Shaping an antibody against S-adenosylmethionine decarboxylase

Our target was the S-adenosylmethionine decarboxylase proenzyme from Alteromonadaceae, precursor of an enzyme of polyamine synthesis.

Target sequence: MRLVSQQASVKGKHLLINLYEAKHLTSCTYIEEQLERVVRLCGATLLDINIHSFGENQGVTGVAMLAESHISIHTWPENGFAAIDVFMCGDCDPENAVAPLEAAFEAKRIEVTCIHRGTVGNSEKALK

The site combined a helix bearing E32, E33 and E36, a strand running from L47 to I49, and nearby loops.

We began with this antibody Fv: VH: DVQLQESGPSLVKPSQTLSLTCSVTGDSVIAGSVSWIRKFPGNRLEYMGYVIGERKKYYNPSLKSRISITRDTSKNQYYLDLNSVTTEDTATYYCANRALSYWGQGTLVTVSA VL: DIVLTQSPATLSVTPGNSVSLSCRASQSVNNDLHWYQQKSHESPRLLIKYASTLESGIPSRFRGRGRGTRFRLSINSVETEDFGMYFCQQNQQTPWTFGGGTKLEIK

Folding the sequences together gives this model.
Amino acid sequence: MRLVSQQASVKGKHLLINLYEAKHLTSCTYIEEQLERVVRLCGATLLDINIHSFGENQGVTGVAMLAESHISIHTWPENGFAAIDVFMCGDCDPENAVAPLEAAFEAKRIEVTCIHRGTVGNSEKALK
Amino acid sequence: DVQLQESGPSLVKPSQTLSLTCSVTGDSVIAGSVSWIRKFPGNRLEYMGYVIGERKKYYNPSLKSRISITRDTSKNQYYLDLNSVTTEDTATYYCANRALSYWGQGTLVTVSA
Amino acid sequence: DIVLTQSPATLSVTPGNSVSLSCRASQSVNNDLHWYQQKSHESPRLLIKYASTLESGIPSRFRGRGRGTRFRLSINSVETEDFGMYFCQQNQQTPWTFGGGTKLEIK
């Protein structure tokens, strides 16, 4: 008698965070510090982090690589805007990133969208 | 809150390795990355390096071939090793969180024959 | 390396008067400039982060301003506990560096 295996889908939460009228959008060291802090608040494990500046008083782009997935950021200081995504699986709490990021960048308005990743309907096979 | 405390020998002979420990207690969110800083006689401060996460480390190029910063997560301790010391390495050594908002009390290390 | 030049080296003041300390960077550090106080036999204490943000628990008589290459720390109505060394520090570019310090002393 052969057991029918079910394919399990990988689940993750992906937060898309838009920060408007935000400040502190040009400092690689500040942004790196804030992402490191957020990783710990979400219960994730930081593997590596790289932040790239596009020049003096220009925006930055960056990625924190996690054992549980990633956080990325891209900033437009000329518009006071930052786009952040927090993607985590496992026993992490990505929602814990929202308030600290709003505070760290002094955003006047924040939009958060949560998307569940990797959930697929079950499939079953029956054997006789 | 975070508390950091340096420990190690106060006297090291030239050519030996200076080894210090930073013990960290308190808020684990703040304690996850550590910097080492030293203050020379005459009030000159030098940033030595940091460790972040599992892999990211930075060492001041002036110390690069001599410095190692490591971590033991099971003990919440961070270590500074500085090889081949000379009398010019005499300083007060501090550990701090990476934001440099919490500092240990400092430990004076004298390098003398 | 980014050199931070602090002036004056020593500043004598009568308590109750106000002072301003300078830090000049050899190249732009944007707002990645921080101010520390260090009293005799104590560890440095962060006063101002990112040029102008007051650290929690620091009295409001401390104020920072500046961007780019020129920064100032102001102390309104100096109190006796304010005497000591003051350092600026930049973390915009590695190696991170400190200024040479300003000693604030009683006149």
């Amino acid at each position: 008698m052969r057991l029918v295996s079910q394919q399990a889908s990988v689940k993750g939460k992906h937060l898309l965070i838009n920060l408007y009228e935000a400040k502190h959008l040009t400092s690689c060291t500040y942004i790196e510090e804030q992402l490191e802090r957020v990783v710990r608040l979400c219960g994730a494990t930081l593997l590596d982090i790289n932040i790239h500046s596009f020049g003096e008083n220009q925006g930055v782009t960056g990625v924190a690589m996690l054992a549980e997935s990633h956080i990325s950021i891209h900033t437009w200081p000329e518009n006071g805007f930052a786009a952040i995504d927090v993607f985590m699986c496992g026993d992490c709490d990505p929602e814990n990133a929202v308030a600290p990021l709003e505070a760290a960048f002094e955003a006047k308005r924040i939009e958060v969208t949560c998307i569940h990743r990797g959930t697929v309907g079950n499939s079953e096979k029956a054997l006789k | 809150d975070v508390q950091l405390q340096e420990s190690g020998p106060s006297l090291v002979k030239p050519s030996q390795t200076l080894s210090l420990t930073c013990s960290v207690t308190g808020d684990s969110v703040i304690a996850g990355s550590v910097s080492w800083i030293r203050k020379f006689p005459g009030n000159r401060l030098e940033y030595m390096g940091y460790v972040i996460g599992e892999r990211k480390k930075y060492y001041n190029p002036s110390l690069k071939s001599r410095i190692s910063i490591t971590r033991d997560t099971s003990k919440n301790q961070y270590y500074l090793d500085l090889n081949s010391v000379t009398t010019e390495d005499t300083a007060t050594y501090y550990c701090a969180n990476r934001a440099l908002s919490y500092w240990g009390q400092g430990t004076l290390v004298t390098v003398s024959a | 390396d980014i050199v931070l030049t602090q002036s004056p080296a020593t500043l004598s003041v009568t308590p109750g008067n106000s002072v301003s300390l300078s830090c000049r960077a050899s190249q732009s550090v944007n707002n990645d400039l921080h101010w520390y106080q260090q009293k005799s036999h104590e560890s440095p204490r962060l006063l101002i982060k990112y040029a102008s943000t007051l650290e929690s628990g620091i009295p409001s008589r401390f104020r920072g301003r500046g961007r780019g290459t020129r920064f100032r720390l102001s102390i309104n109505s100096v109190e006796t506990e304010d005497f000591g060394m003051y350092f600026c520090q930049q973390n915009q570019q590695t190696p991170w560096t400190f200024g040479g310090g300003t000693k604030l002393e009683i006149k």

H: and L: mark its heavy and light chains, each numbered sequentially; residues without a prefix belong to the target. Every structure and binding outcome here was predicted in silico, and none was measured.

1. H:I52L/L:Q92N strengthened predicted binding over the starting design. In CDR-H2, isoleucine had rested on E36 alone, whereas leucine also reached E32, L46 and I49, plausibly bridging helix and strand better. An unfavorable approach of H:R71 to R40 also disappeared. L:92 made no lasting contact either way. This pair became the current lead.

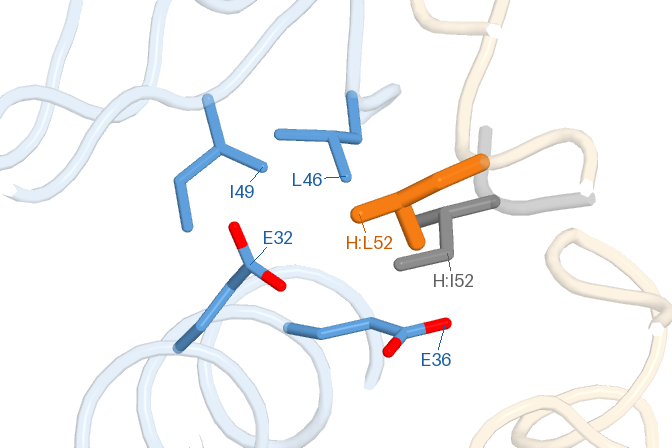
H:I52L beside target E32, E36, L46 and I49, with the old side chain gray, the new one orange and target residues blue. Here and below, any dashes link polar atoms that lie close in one sampled model; a bond that most other predictions lack is treated as absent in the text.

2. Predicted engagement of the target by the H:S28D/H:R55I mutant waned sharply. H:S28 had grazed R40, and the backbone of H:R55 had hydrogen-bonded to that of L47. The mutant could not be placed reliably, so we could not tell which mutation was responsible.

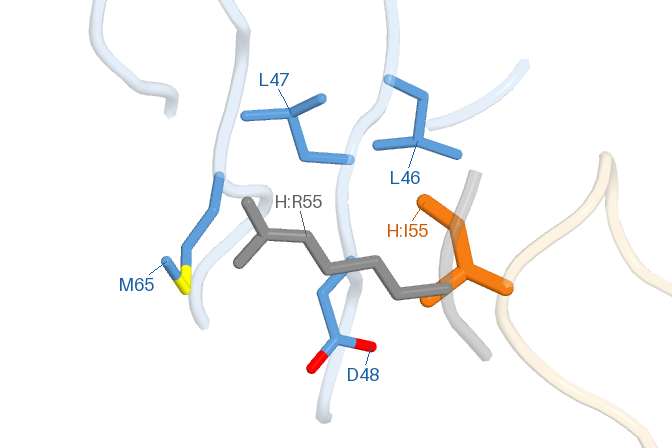
H:R55I with target L46, L47, D48 and M65.

3. Following H:S28T/L:D32E, the antibody was predicted to bind far more weakly. In CDR-L1, L:D32 had hydrogen-bonded to S27, and the longer glutamate may have overshot that partner. But no dependable complex emerged, and H:28 had changed again too.

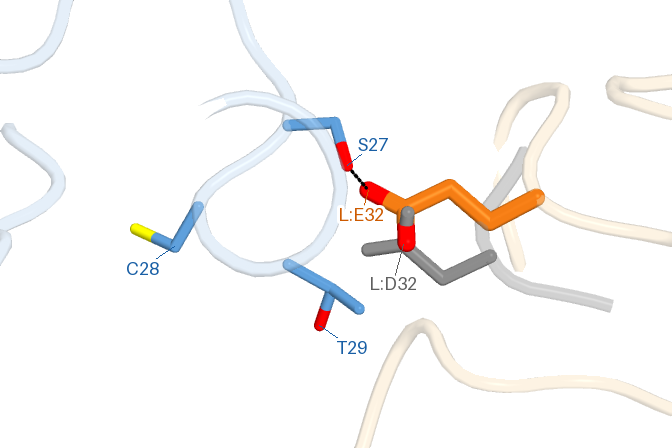
L:D32E with target S27, C28 and T29.

4. With H:S33Y/L:N91L, computed binding came out far below the current lead. H:S33 had hydrogen-bonded to E36, while L:N91 had lain against T29 and bonded to it through the backbone. Bulkier, less polar replacements may have fitted poorly, though the model offered no trustworthy arrangement to inspect.

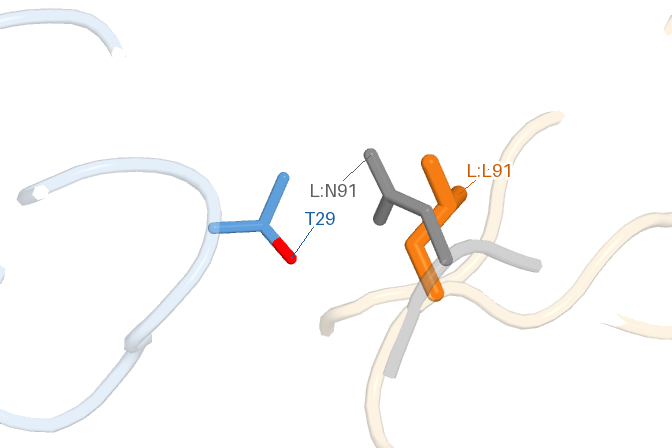
L:N91L with target T29.

5. When the antibody carried H:S33L/H:G53V, its expected affinity fell steeply. Leucine gave up the hydrogen bond to E36. Valine pressed on L46 and L47, which glycine had only brushed, but the backbone bonds from H:E54 and H:R55 to that stretch vanished. The added bulk may have pried CDR-H2 off the strand.

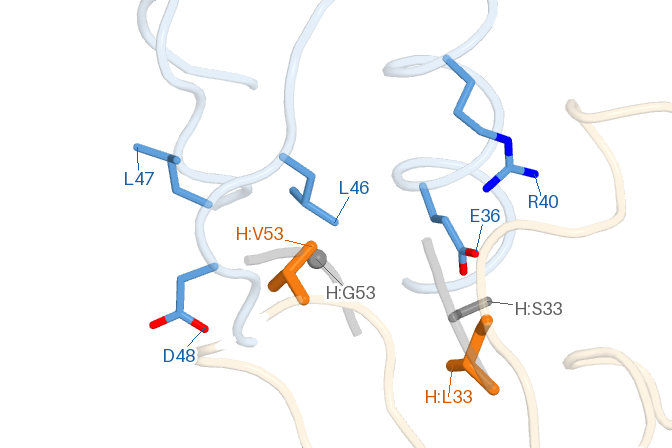
H:G53V/H:S33L with target E36, R40, L46, L47 and D48.

6. H:E54R/H:R55L strengthened modelled binding. Arginine at H:54 kept the backbone bond to L46, though not the one to L47, and added contact with T45. Leucine at H:55 kept its own backbone bond and settled against L47 and D48, plausibly adding nonpolar cover to the paired backbones. Both mutations were carried forward.

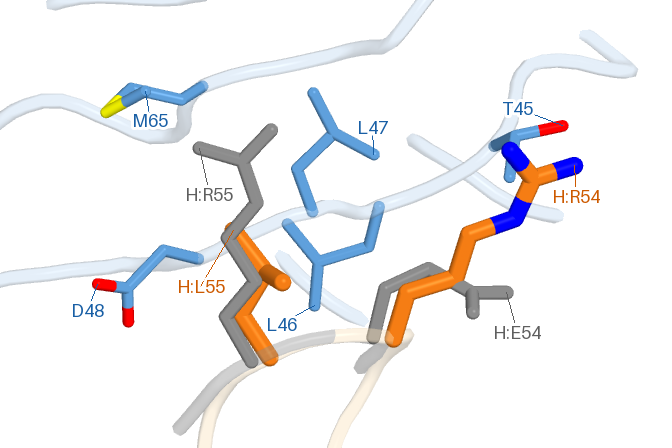
H:E54R/H:R55L with target T45, L46, L47 and D48.

7. Predicted engagement by the H:G32Q/L:N31E mutant persisted about unchanged. Glutamine merely skimmed E36, as glycine had. L:31 lost its faint touch on S27, and H:V29 lost a backbone bond to R40. Neither new side chain found a firm partner, and the current lead stood.

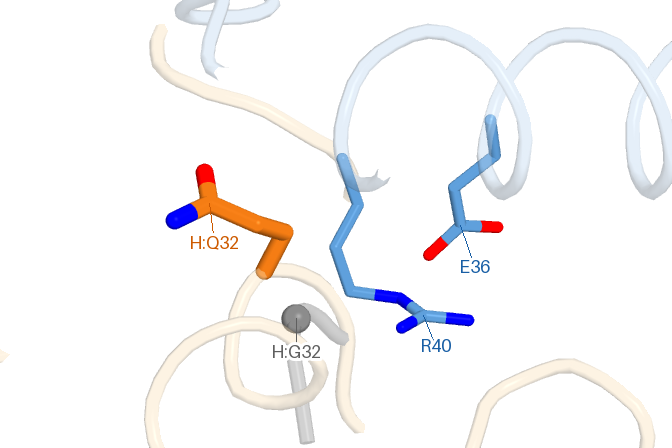
H:G32Q with target E36 and R40.

8. Following H:L55R/H:S101E, the antibody bound more weakly in the model. Restoring arginine preserved the backbone bond to L47 but removed the packing against L47 and D48. Since H:101 stayed clear of the target in both forms, losing leucine was the likelier cause.

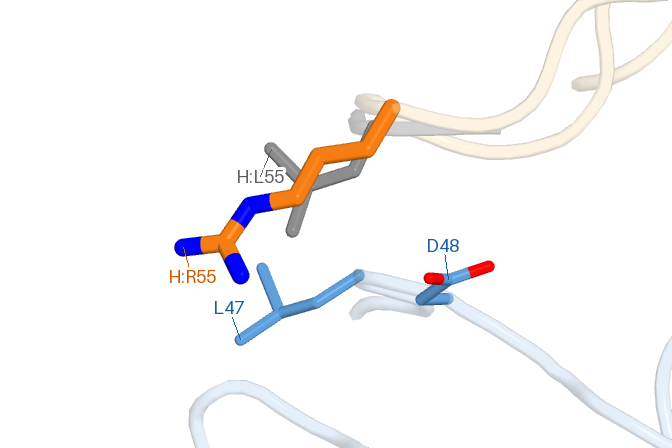
H:L55R with target L47 and D48.

9. With H:R54E/L:N91S, predicted binding came out weaker than for the current lead. Both positions kept their contacts, H:54 with T45, L46 and L47, and L:91 with T29, which L:W96 now touched as well. The contacts did not explain the decline, although returning a negative charge to this acidic surface may have contributed.

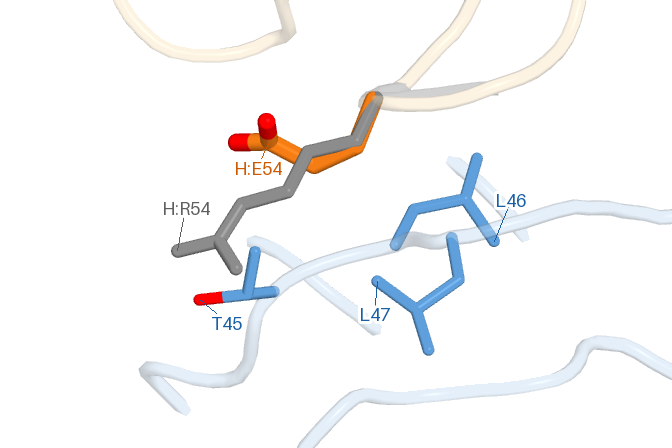
H:R54E with target T45, L46 and L47.

10. Once the antibody carried H:R98F/L:N31E, its expected affinity rose. In CDR-H3, arginine had formed a salt bridge with E32; phenylalanine instead lay across T29, E32 and E33. Even glutamates offer carbon stems for a ring to cover, which may have outweighed the lost charge pair. L:W96 gained contact with T29, H:L52 left E32, and L:31 shifted its light touch from S27 to H24. We kept both mutations.

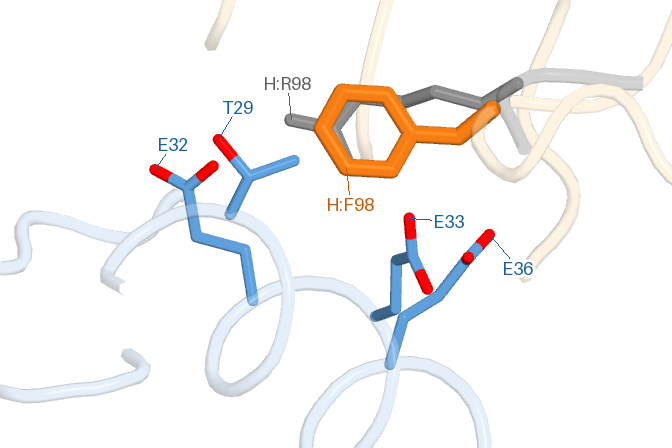
H:R98F with target T29, E32, E33 and E36.

11. H:L52F/H:R54S greatly weakened predicted binding. Phenylalanine kept leucine's partners and added E32, yet neighboring H:K56 stopped resting on I49. Serine still bonded to L46 but lost arginine's contact with T45 and its backbone bond to L47, present in the current lead. Perhaps the ring crowded the loop, or serine covered too little of the strand.

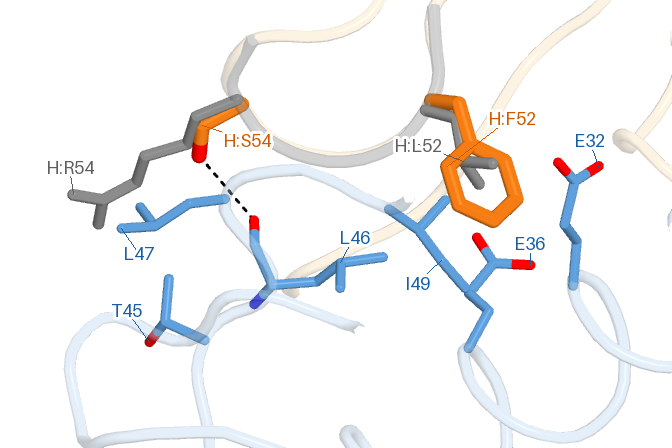
H:L52F/H:R54S with target E32, E36, T45, L46, L47 and I49.

12. Modelled engagement by the H:G53L/H:R54W mutant dropped drastically. H:G53 had sat lightly against L46 and L47, where H:R54 made backbone bonds. No convincing complex was found. Taken with the earlier valine, this suggested little room at H:53, though neither mutation there was tested alone.

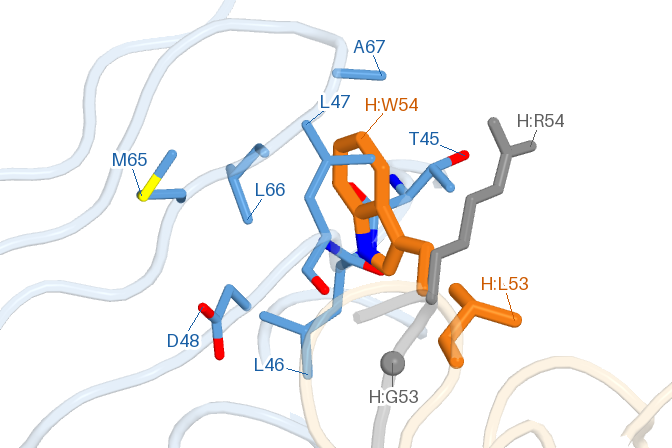
H:R54W/H:G53L laid onto the earlier design's pose, with target T45, L46, L47, D48 and M65.

13. Following H:G32Q/L:Y50I, the antibody was predicted to bind more strongly. This time glutamine lay along E36 and R40 and hydrogen-bonded to the backbone of A44 and L46. In CDR-L2, isoleucine surrendered tyrosine's bonds to Y30 and E33 and nestled against H24 and Y30. Meanwhile L:E31 bonded to H24 and L:N91 to E33, while H:R54 left T45. Since glutamine had done little in mutant 7, its role apparently depended on the surrounding residues. This became the current lead.

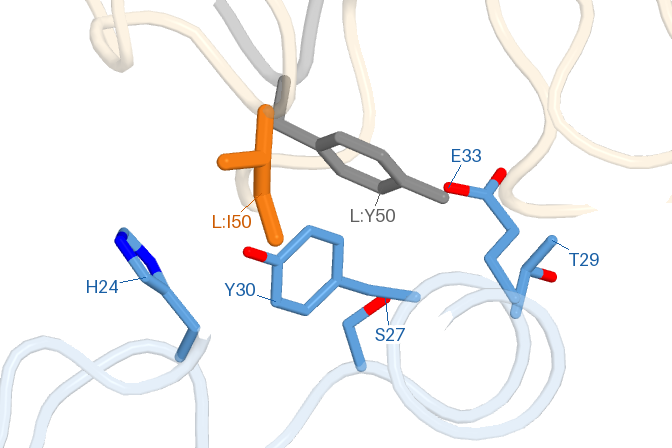
L:Y50I with target H24, S27, T29, Y30 and E33.

14. With H:L52M/H:R54P, computed binding came out below the current lead. Methionine traded I49 for E32. Proline, which has no backbone amide hydrogen, still touched L47 but lost both bonds to L46 and L47, a plausible cause. H:Q32 and H:S33 also stopped packing against E36, and L:N91 released E33.

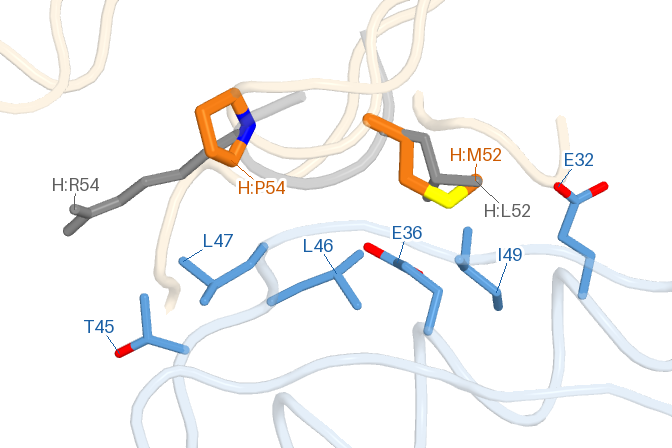
H:L52M/H:R54P with target E32, E36, L46, L47 and I49.

15. When the antibody carried L:E31N/L:D32T, its expected affinity plunged. Hydrogen bonds to H24 and S27 gave way to glancing contacts, L:N30 lost its bond to T26, and the antibody shifted on the target. The two acidic residues had probably helped anchor CDR-L1.

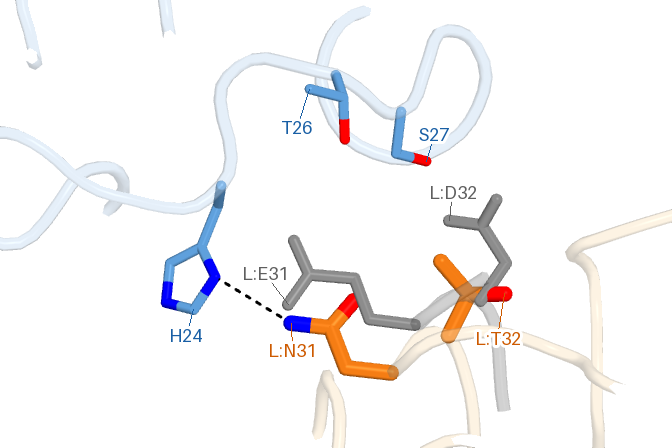
L:E31N/L:D32T with target H24, T26 and S27.

16. H:V29I/H:S33R severely weakened predicted binding. Isoleucine barely reached R40, on which valine had rested. Arginine replaced serine's compact contact with E36 by salt bridges to E32 and E36, but H:L52 came off E36 and H:R54 lost both backbone bonds. The long side chain may have bought its charge pairs by displacing CDR-H2.

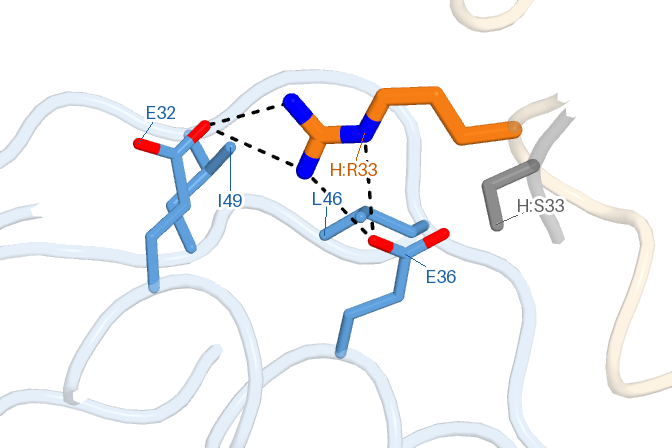
H:S33R with target E32, E36, L46 and I49.

The best design overall was mutant 13, carrying H:G32Q/H:I52L/H:E54R/H:R55L/H:R98F and L:N31E/L:Y50I/L:Q92N. Its predicted binding was far better than at the start, and its interface was modelled with confidence.

Final sequence: VH: DVQLQESGPSLVKPSQTLSLTCSVTGDSVIAQSVSWIRKFPGNRLEYMGYVLGRLKKYYNPSLKSRISITRDTSKNQYYLDLNSVTTEDTATYYCANFALSYWGQGTLVTVSA VL: DIVLTQSPATLSVTPGNSVSLSCRASQSVNEDLHWYQQKSHESPRLLIKIASTLESGIPSRFRGRGRGTRFRLSINSVETEDFGMYFCQQNNQTPWTFGGGTKLEIK

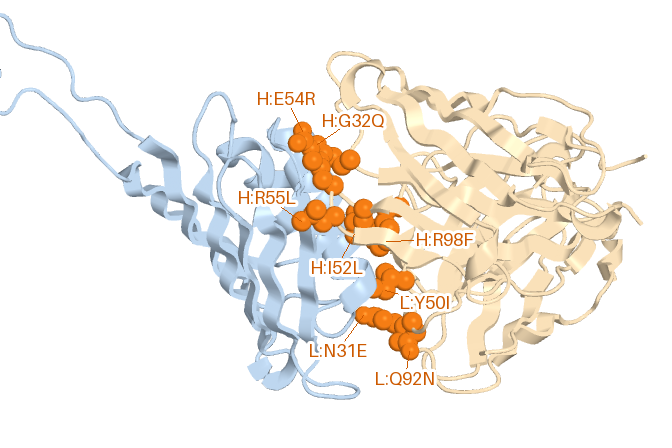
The whole final complex, with the target pale blue, the antibody pale orange and side chains that differ from the start as orange spheres.

So what did this target want? Because mutations came in pairs, individual preferences remained inferences. Along L46 to I49, the predictions favored backbone pairing with CDR-H2, supported by leucines at H:52 and H:55, glycine at H:53 and arginine at H:54. On the helix, they favored an aromatic ring at H:98, a small hydrogen-bonding serine at H:33 and glutamine at H:32 reaching the target's backbone, with H:K56 paired to E32 and H:V29 against R40. In the light chain, they favored acidic L:31 and L:32 facing H24 and S27, isoleucine at L:50 against Y30, and asparagine at L:91 beside T29 and E33.

The predictions argued against bulk at H:33 or H:53, proline at H:54, and disturbing L:D32. Above all, new packing or salt bridges did not pay when the backbone bonds to the strand were lost with them.